The target is a DUF4375 domain-containing protein from Actinoplanes.

Target sequence: MTQALASQAAEVVWSRARADLGNGPGDRHLRALLLVHGIVTNCGPAHAAISCEPAELTVAAEACRYLGLDDLAALLLRLPDATGSDSAERLLDEEYYELVPDDATIRRAFEQRYATTPDDFEEITARRFPRYHTAEK

Starting antibody Fv, numbered sequentially along its heavy (H:) and light (L:) chains: VH: QVQLVQSGAEVKKPGASVKVSCKASGYTFTSKYMQWVRQAPGQGLEWMGEIYPDTGSTEYTENFKDRVTMTRDTSTSTVYMELSSLRSEDTAVYYCARAIEEEFFLLIFDVWGQGTLVTVSS VL: DIQMTQSPSSLSASVGDRVTITCGASENIYFFLNWYQQKPGKAPKLLIYGANNLEDGVPSRFSGSGSGTDFTLTISSLQPEDFATYYCQNAFDFPLTFGQGTKVEIK

Predicted structure:
Amino acid sequence: MTQALASQAAEVVWSRARADLGNGPGDRHLRALLLVHGIVTNCGPAHAAISCEPAELTVAAEACRYLGLDDLAALLLRLPDATGSDSAERLLDEEYYELVPDDATIRRAFEQRYATTPDDFEEITARRFPRYHTAEK
Amino acid sequence: QVQLVQSGAEVKKPGASVKVSCKASGYTFTSKYMQWVRQAPGQGLEWMGEIYPDTGSTEYTENFKDRVTMTRDTSTSTVYMELSSLRSEDTAVYYCARAIEEEFFLLIFDVWGQGTLVTVSS
Amino acid sequence: DIQMTQSPSSLSASVGDRVTITCGASENIYFFLNWYQQKPGKAPKLLIYGANNLEDGVPSRFSGSGSGTDFTLTISSLQPEDFATYYCQNAFDFPLTFGQGTKVEIK
């Protein structure tokens, strides 16, 4: 029962991050990673290297480390250096796919982090508590 | 096991007051919120408010806050709802309901009393 | 106040039909939504809490889905004992308002 509610809270946080919403430090990490991941899955890692600003790749790599995805963090930091030939791009695609076969890889890492440090994410509690009552005046 | 037993039906004249009781058994009375919900004939459910029996703290909907008073007696595990200045549109079945608090402070009304019909007529 | 709007207000269905009832909230209530069943002359009975969690003892043909502002109660194969009125309830913020109800009748 309570495990099901925790899963629903995680789904809310995941969905808002895909919509570029949520203002906790954990939300910002997840948003940054999902932005770069979306570019990679739609257009390939080489395109992400070109279209993302270096700061966006750096922030996404920090988000990977935050989520315990250290190999992916390292890959994202190498993206700018790995472009320039068809064979380099193909190897980059293969390496990315091996680390992130599908969205569930990131989703599971996020769920583990959310379960241990939920306070890093914008709160999803019923608004009837004293903190929310004070804010509502 | 867990049971909420309400007082019997009442007939009142406009302008009078009514006090409905709700006796709880089978759980720790002070540990759960108690809700009041009414239902006019042929109509839907209307949340009136809640009381926390441990502290006596209450929350009322705006429509009723000037006319409703919720109280409790912890020695008898009983909650009371008093509605004053009765009108014909207050004719309804009045339910008490226990609320349990799940994670994220989700309230769910898991046990309901049998309902008390209050009829307001000249 | 958060307003809860159910659709349809009533429906007719046969035993064995799949029934879908919707509930819309006037603002984001995340997953803080409960569903209740009420038969004539009886108190409401909790079916689903937190949008999609089945209360103990409720048949598995009942399911809930949705989050935010749009929610759905589904009965996968309607049984004779399921003819009743169904209410959604906002559980996010005071007042803990109910939808107007959906009456499910025999076709």
């Amino acid at each position: 029962m309570t495990q099901a509610l925790a899963s629903q809270a995680a789904e809310v946080v995941w969905s808002r991050a895909r919509a570029d919403l949520g203002n906790g430090p954990g939300d910002r990490h997840l948003r940054a990673l999902l932005l770069v991941h979306g570019i990679v899955t739609n257009c390939g890692p080489a395109h992400a290297a070109i279209s993302c600003e270096p700061a966006e790749l750096t922030v996404a790599a920090e988000a990977c480390r935050y989520l315990g995805l250290d190999d992916l963090a390292a890959l994202l930091l190498r993206l700018p250096d790995a472009t320039g030939s068809d064979s380099a791009e193909r190897l980059l695609d293969e390496e990315y796919y091996e680390l992130v076969p599908d969205d569930a890889t990131i989703r599971r890492a996020f769920e583990q982090r959310y379960a241990t440090t939920p306070d890093d994410f914008e709160e999803i509690t019923a608004r009837r508590f004293p903190r929310y009552h004070t804010a509502e005046k | 096991q867990v049971q909420l037993v309400q007082s019997g039906a009442e007939v009142k004249k406009p302008g009078a007051s009514v006090k409905v009781s709700c006796k709880a058994s089978g759980y720790t009375f002070t540990s759960k919120y108690m809700q009041w919900v009414r239902q006019a004939p042929g109509q839907g459910l209307e949340w009136m408010g809640e009381i926390y029996p441990d502290t006596g703290s209450t929350e009322y909907t705006e429509n009723f806050k000037d006319r409703v008073t919720m109280t409790r007696d912890t020695s008898t595990s009983t909650v009371y709802m008093e509605l004053s200045s009765l009108r014909s549109e207050d004719t309804a079945v009045y339910y008490c309901a226990r609320a349990i608090e799940e994670e994220f402070f989700l309230l769910i009304f898991d046990v309901w009393g049998q309902g008390t019909l209050v009829t307001v007529s000249s | 106040d958060i307003q809860m709007t159910q659709s349809p207000s009533s429906l007719s269905a046969s035993v064995g039909d799949r029934v879908t009832i919707t509930c819309g909230a006037s603002e984001n209530i995340y997953f803080f939504l409960n569903w209740y069943q009420q038969k004539p002359g009886k108190a409401p009975k909790l079916l689903i809490y937190g949008a999609n969690n089945l209360e103990d003892g409720v048949p598995s043909r009942f399911s809930g889905s949705g989050s935010g502002t749009d929610f759905t109660l589904t009965i996968s194969s309607l049984q004779p004992e399921d003819f009743a009125t169904y209410y959604c309830q906002n559980a996010f913020d005071f007042p803990l308002t109910f939808g107007q109800g959906t009456k499910v009748e025999i076709k």

None of these binders has been made or assayed, so every structure and binding effect is a prediction.

What happens with tryptophan in place of H:Glu101, asparagine in place of L:Phe32, glutamine in place of L:Phe92 and serine in place of L:Phe94? The glutamate forms a salt bridge with the target's Arg128, and the phenylalanines line the target loop from Ile124 to Arg128.

The design is a far poorer predicted binder, with no reliable pose. Losing a charge pair and so much aromatic surface probably leaves the loop poorly held.

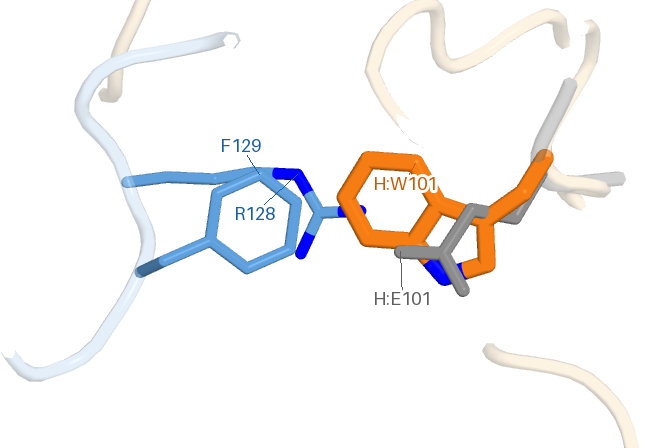
Tryptophan in place of H:Glu101, laid onto the earlier pose near Arg128 and Phe129, with the old side chain gray, the new one orange and target residues blue. Dashes in these pictures mark polar contacts in a single prediction; a bond that most other predictions lack is treated as absent in the text.

How does the starting design fare with arginine in place of H:Phe104, lysine in place of L:Asn53 and serine in place of L:Asp93? The CDR-H3 phenylalanine rests on the target's helical Leu5, Ala6 and Ala9, the asparagine hydrogen-bonds to Gln8, and the aspartate pairs with Arg127.

It underperforms badly in silico and cannot be placed with confidence. Putting a charge on a nonpolar patch and removing a salt bridge are both plausible causes.

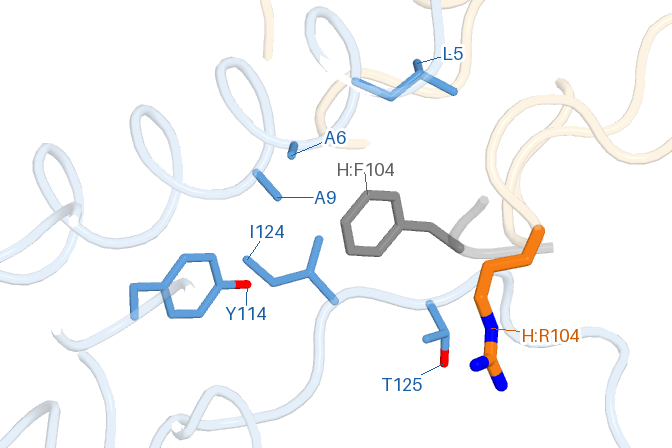
Arginine in place of H:Phe104, laid onto the earlier pose near Leu5, Ala6, Ala9 and Ile124.

What about arginine in place of framework residue L:Tyr49, serine in place of L:Ala91 and leucine in place of L:Asp93? The first two only graze Leu5 and Ala126, respectively, while the aspartate is Arg127's partner.

The modelled interaction gets weaker, and the pose is uncertain. Leucine cannot balance an arginine's charge, which may account for part of the loss.

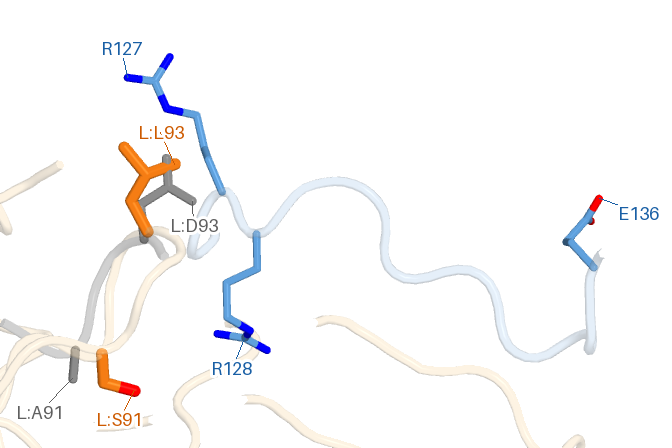
Leucine in place of L:Asp93 and serine in place of L:Ala91, near Arg127 and Arg128.

How do tyrosine in place of L:Glu27 and tryptophan in place of both L:Tyr30 and L:Phe92 compare? The glutamate also pairs with Arg127, and the tyrosine touches Val12. The phenylalanine lies against Ala126 and Arg127, sharing a backbone hydrogen bond with the latter.

This design is inferior by the score and has no dependable pose. The larger rings may crowd the interface, and Arg127 loses an acidic partner.

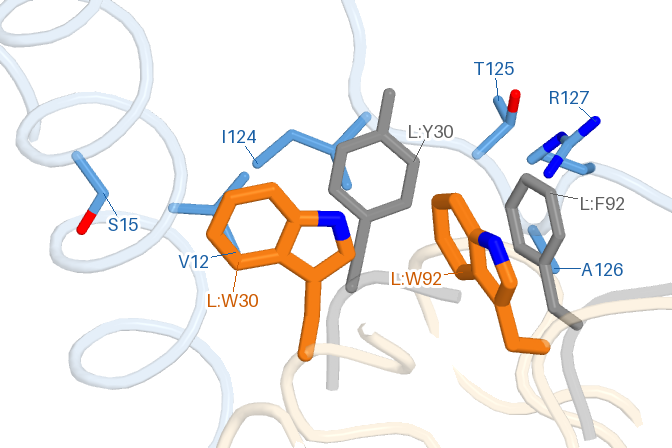
Tryptophan in place of L:Phe92 and L:Tyr30, near Val12, Ala126 and Arg127.

What follows from aspartate in place of H:Phe104, isoleucine in place of H:Leu107 and glycine in place of L:Ala91? The phenylalanine covers the helix, the leucine leans on Arg128, and the alanine brushes Ala126.

The modelled interaction gets much weaker, leaving no trustworthy pose. A short, charged aspartate facing nonpolar helix residues is the likeliest problem, though it is not tested alone.

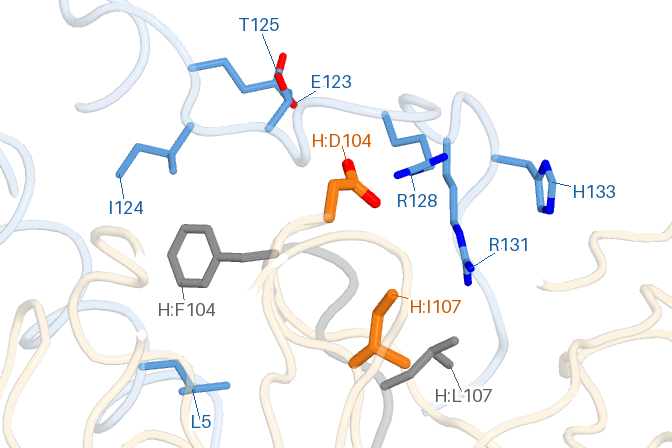
Aspartate in place of H:Phe104 and isoleucine in place of H:Leu107, near Leu5, Ile124 and Arg128.

What is the effect of leucine in place of both H:Glu102 and L:Phe32, phenylalanine in place of L:Leu54 and glutamate in place of L:Phe92? H:Glu102 contacts Leu5, L:Leu54 skims Met1, and the phenylalanines cover Ile124 through Arg127.

The result is a poorer predicted binder whose position is unresolved. The loop may need broad, flat rings more than another acid near Arg127.

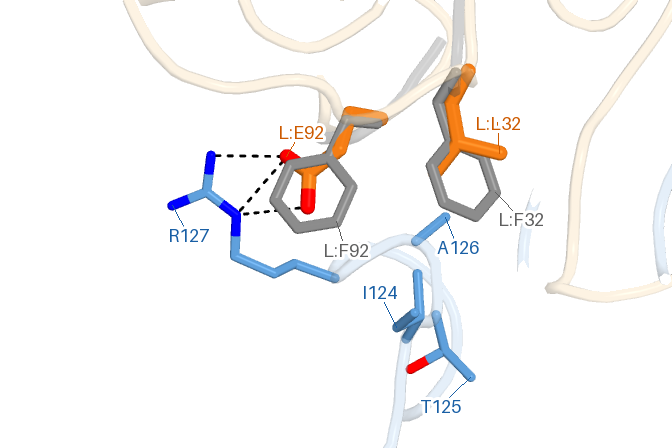
Glutamate in place of L:Phe92 and leucine in place of L:Phe32, beside Ile124 through Arg127.

What comes of tyrosine in place of H:Phe104, threonine in place of L:Tyr30 and asparagine in place of L:Phe94? The old rings meet the Leu5 patch, Val12 and Arg128, respectively.

This combination outperforms the start in silico and becomes the working design. H:Tyr104 keeps the helix contacts and the backbone bond with Ala126, and adds a bond from its backbone to Thr125. L:Thr30 still reaches Val12, while L:Asn94 hydrogen-bonds to Arg128 and Tyr132. H:Glu50 takes over from H:Glu101 in pairing with Arg128, H:Glu59 engages Tyr132, and H:Phe105 lets go of Thr125 and Arg128. Adding polar contacts while keeping the ring on the helix may explain the gain.

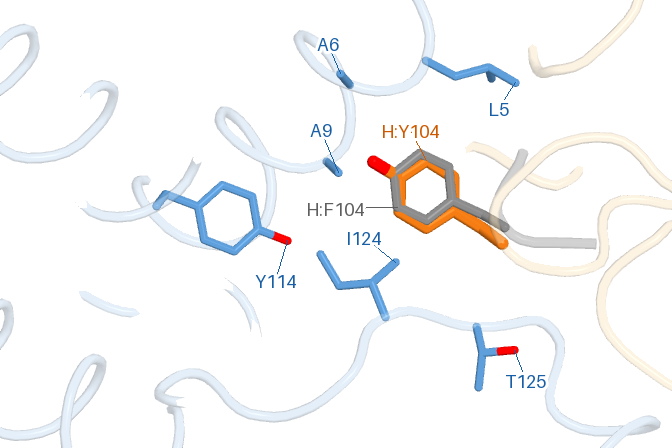
Tyrosine in place of H:Phe104, among Leu5, Ala6, Ala9, Ile124 and Thr125.

How does the working design respond to aspartate in place of H:Glu59, glutamine in place of H:Glu103, serine in place of H:Tyr104 and serine in place of L:Ala51? H:Glu59 bonds to Tyr132 and the tyrosine spans helix and loop. H:Glu103 lightly touches Thr2 and Leu5, as the alanine does Gln8.

It underperforms in silico. H:Ser104 hydrogen-bonds to the backbone of Ile124 and Ala126 but leaves the helix uncovered, and the shorter H:Asp59 loses the Tyr132 bond. The other two remain marginal. Backbone bonds apparently do not make up for the lost packing.

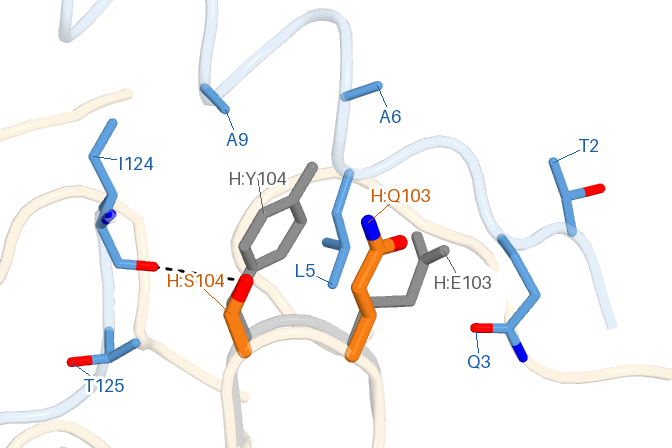
Serine in place of H:Tyr104 and glutamine in place of H:Glu103, near Thr2, Leu5, Ala9 and Ile124.

What about histidine in place of H:Tyr104 and phenylalanine in place of both H:Leu107 and L:Asp93? The tyrosine covers the Leu5 patch, the leucine now just grazes Arg128, and the aspartate pairs with Arg127 and Arg131.

The design is far inferior by the score, with no settled pose. Histidine's smaller, more polar ring may suit the helix poorly, and the aspartate's charge is gone too.

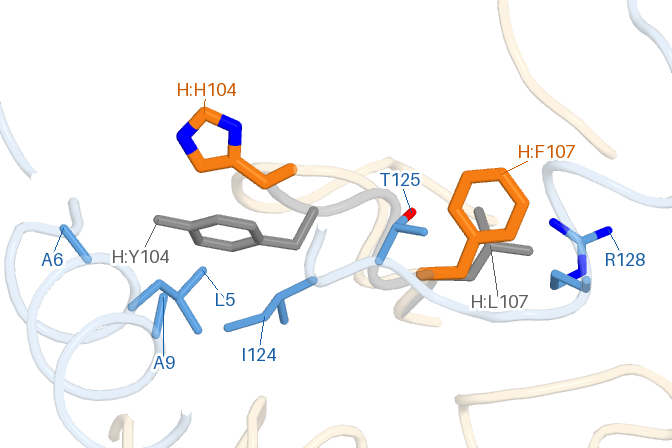
Histidine in place of H:Tyr104 and phenylalanine in place of H:Leu107, laid onto the earlier pose near Leu5, Ala9 and Arg128.

What do leucine in place of L:Phe32 and arginine in place of L:Asn53 do? The ring lies across Ile124, Thr125 and Ala126, and the asparagine bonds to Gln8.

The modelled interaction gets much weaker. Leucine reaches only Ala126, and arginine moves to Ala4 and Leu5 without bonding to Gln8. The hold on both loop and helix thus seems to loosen.

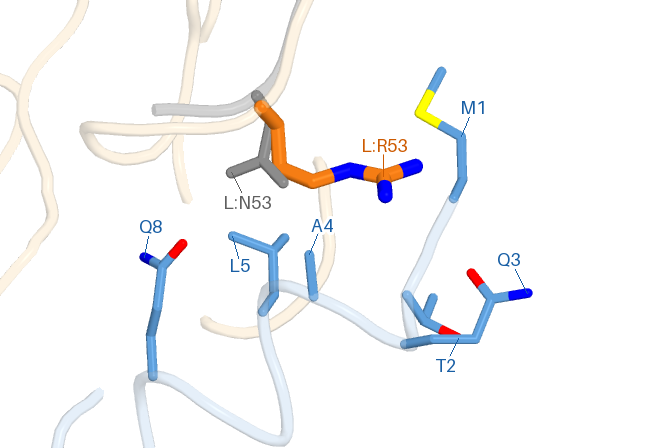
Arginine in place of L:Asn53, near Ala4, Leu5 and Gln8.

How do leucine in place of H:Glu59 and alanine in place of H:Phe105 fare? The CDR-H2 glutamate touches and hydrogen-bonds to Tyr132, and the phenylalanine now sits against Phe129.

The pair makes a better predicted binder and is carried forward. H:Leu59 nestles against Pro130 and Tyr132, H:Ala105 only skims the loop, and H:Leu106 gains contact with Leu5, although L:Asn94 loses its hydrogen bonds. Leucine plausibly suits those two rings, and less bulk may let CDR-H3 settle, but the effects cannot be separated.

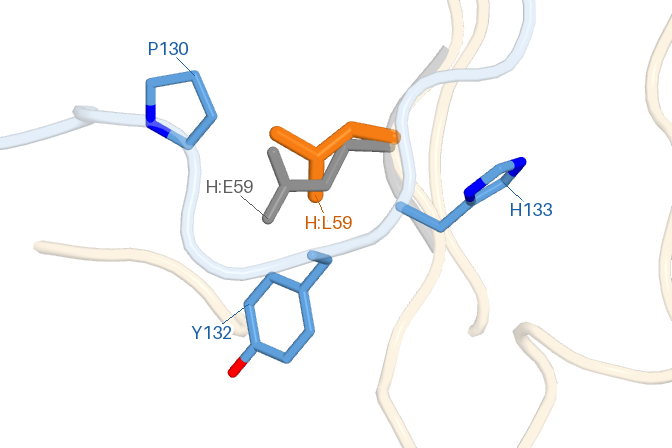
Leucine in place of H:Glu59 near Pro130, Tyr132 and His133, with the old binder laid onto the new pose.

What happens with aspartate in place of H:Ser57, arginine in place of L:Asn52, isoleucine in place of L:Leu54 and threonine in place of L:Asn94? The serine brushes Thr134, L:Asn52 bonds to Gln8, the leucine has no lasting contact, and L:Asn94 rests on Tyr132.

This version is superior by the score and becomes the working design. L:Arg52 lies along Gln8 and forms a salt bridge with Glu11, while the other three touch the target lightly or not at all. The new charge pair is the most visible explanation.

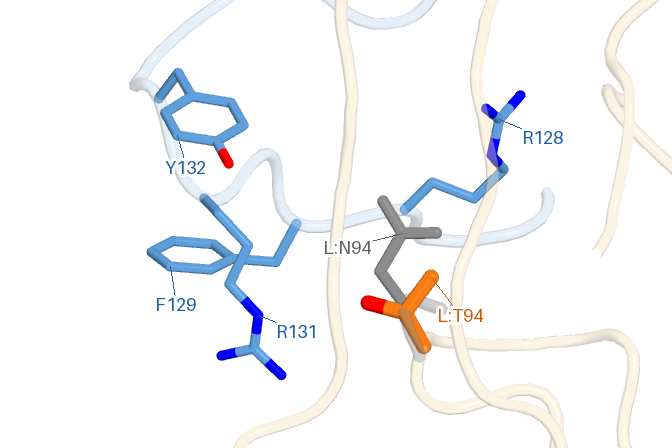
Threonine in place of L:Asn94, near Arg128, Phe129, Arg131 and Tyr132.

What results from tryptophan in place of H:Tyr52 and tyrosine in place of L:Arg52? The heavy-chain tyrosine has no consistent target contact, and the arginine engages Gln8 and Glu11.

The design underperforms in silico. L:Tyr52 keeps the Gln8 contact but cannot form the salt bridge, which probably costs more than is gained by H:Trp52 grazing Tyr132 and H:Tyr33 meeting His133.

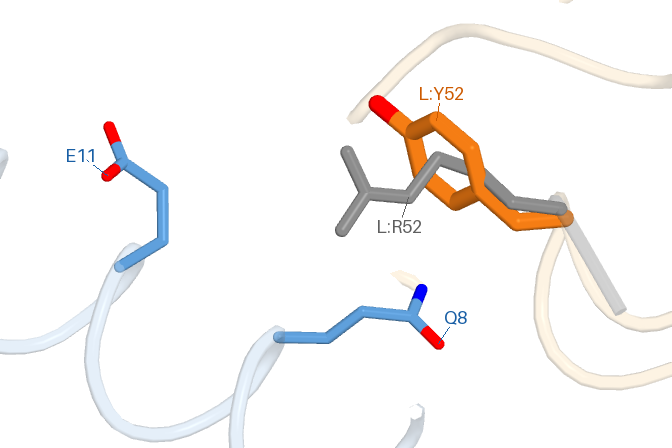
Tyrosine in place of L:Arg52, beside Gln8 and Glu11.

What about asparagine in place of L:Arg52 and valine in place of L:Asp93? The old residues pair with Glu11 and Arg127, respectively.

This is a far poorer predicted binder. Asparagine restores the hydrogen bond to Gln8, and valine touches Arg127 and Phe129, but both salt bridges vanish. Neutral contacts seem a poor substitute at these charged sites.

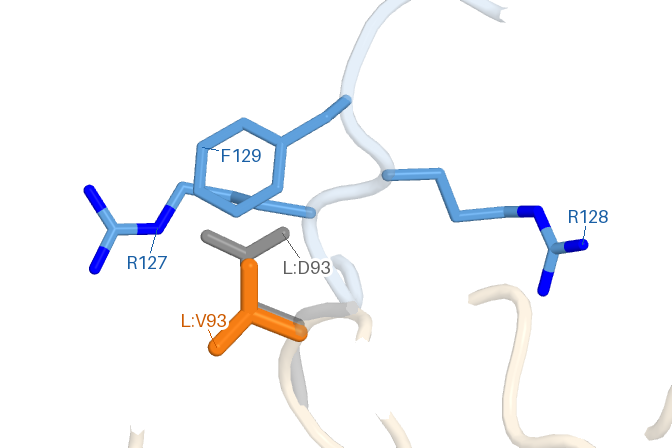
Valine in place of L:Asp93, near Arg127, Arg128 and Phe129.

How do glycine in place of H:Asp57 and methionine in place of both H:Leu107 and L:Phe31 compare? The aspartate skims Thr134, the leucine meets Arg128, and the CDR-L1 ring contacts Leu5, Gln8, Ala9, Val12 and Ile124.

The modelled interaction gets weaker. H:Gly57 stays peripheral and H:Met107 still meets Arg128, but L:Met31 keeps only Gln8 and Ala9. H:Glu101 also loses its salt bridge to Arg128, which had re-formed. A slender chain probably cannot fill the ring's space.

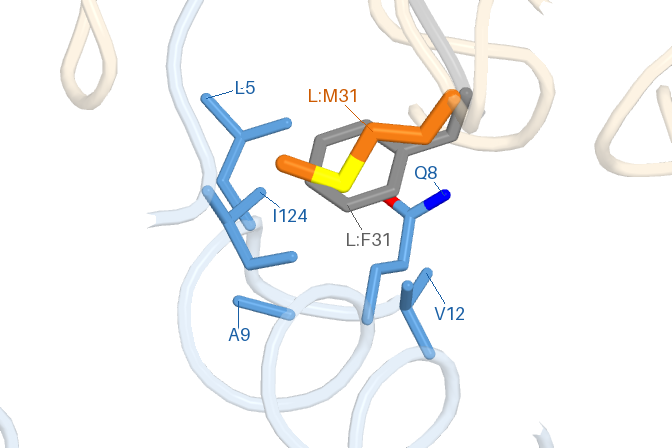
Methionine in place of L:Phe31, among Leu5, Gln8, Ala9, Val12 and Ile124.

What follows from asparagine in place of H:Ala105 and leucine in place of L:Phe31? The alanine lightly touches Thr125, Ala126 and Arg128, and the ring links the helix to Ile124.

The design is far inferior by the score. H:Asn105 bonds to Thr125, and L:Leu31 stays on the helix, reaching Glu11 but losing Ala9 and Ile124. New contacts form with Ala6, Ser15 and Ala19, yet H:Tyr104 loses Ala9 and its Thr125 bond, and L:Gly50 loses its bond to Gln8. The binder appears to shift at the expense of its central contacts.

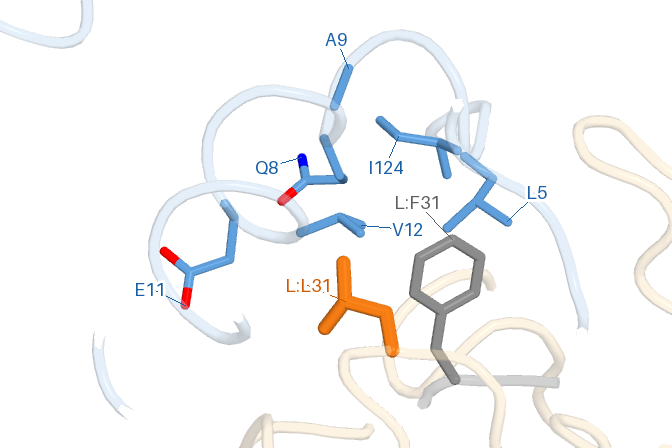
Leucine in place of L:Phe31, near Leu5, Gln8, Ala9, Glu11, Val12 and Ile124.

The best design overall carries H:Asp57, H:Leu59, H:Tyr104, H:Ala105, L:Thr30, L:Arg52, L:Ile54 and L:Thr94. It is a far better predicted binder than the start, with a confidently modelled interface.

Final sequence: VH: QVQLVQSGAEVKKPGASVKVSCKASGYTFTSKYMQWVRQAPGQGLEWMGEIYPDTGDTLYTENFKDRVTMTRDTSTSTVYMELSSLRSEDTAVYYCARAIEEEYALLIFDVWGQGTLVTVSS VL: DIQMTQSPSSLSASVGDRVTITCGASENITFFLNWYQQKPGKAPKLLIYGARNIEDGVPSRFSGSGSGTDFTLTISSLQPEDFATYYCQNAFDTPLTFGQGTKVEIK

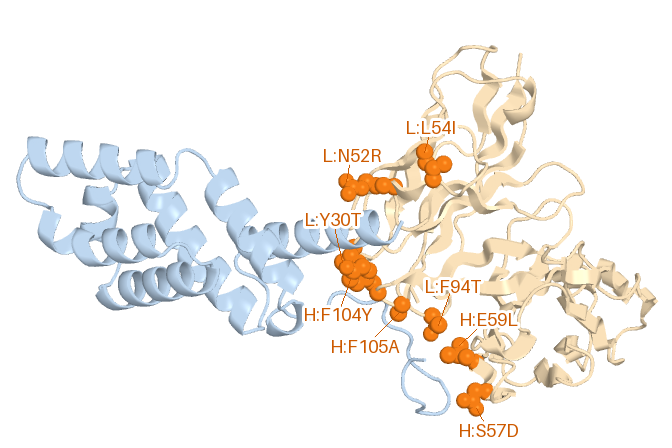
The whole final complex, with the target pale blue, the binder pale orange and the side chains that differ from the start as orange spheres.

The predictions favor a binder that holds the target's first helix and its Ile124 to Arg128 loop together. Aromatic rings form the core: H:Tyr104 and L:Phe31 cover the helix around Leu5 and Ala9 and reach Ile124, while L:Phe32 and L:Phe92 line the loop. Around them, the models favor matched charges, with L:Glu27 and L:Asp93 at Arg127, H:Glu101 at Arg128 and L:Arg52 at Glu11, plus hydrogen bonds from L:Asn53 and the L:Gly50 backbone to Gln8. Smaller side chains are tolerated at L:30, L:94 and H:105, as is leucine at H:59.

Since every design combines replacements, each position's role is inferred. The predictions consistently disfavor designs that put charged or smaller residues at H:104, remove the rings at L:31 or L:32, replace L:Phe92, or neutralize L:Asp93 or L:Arg52.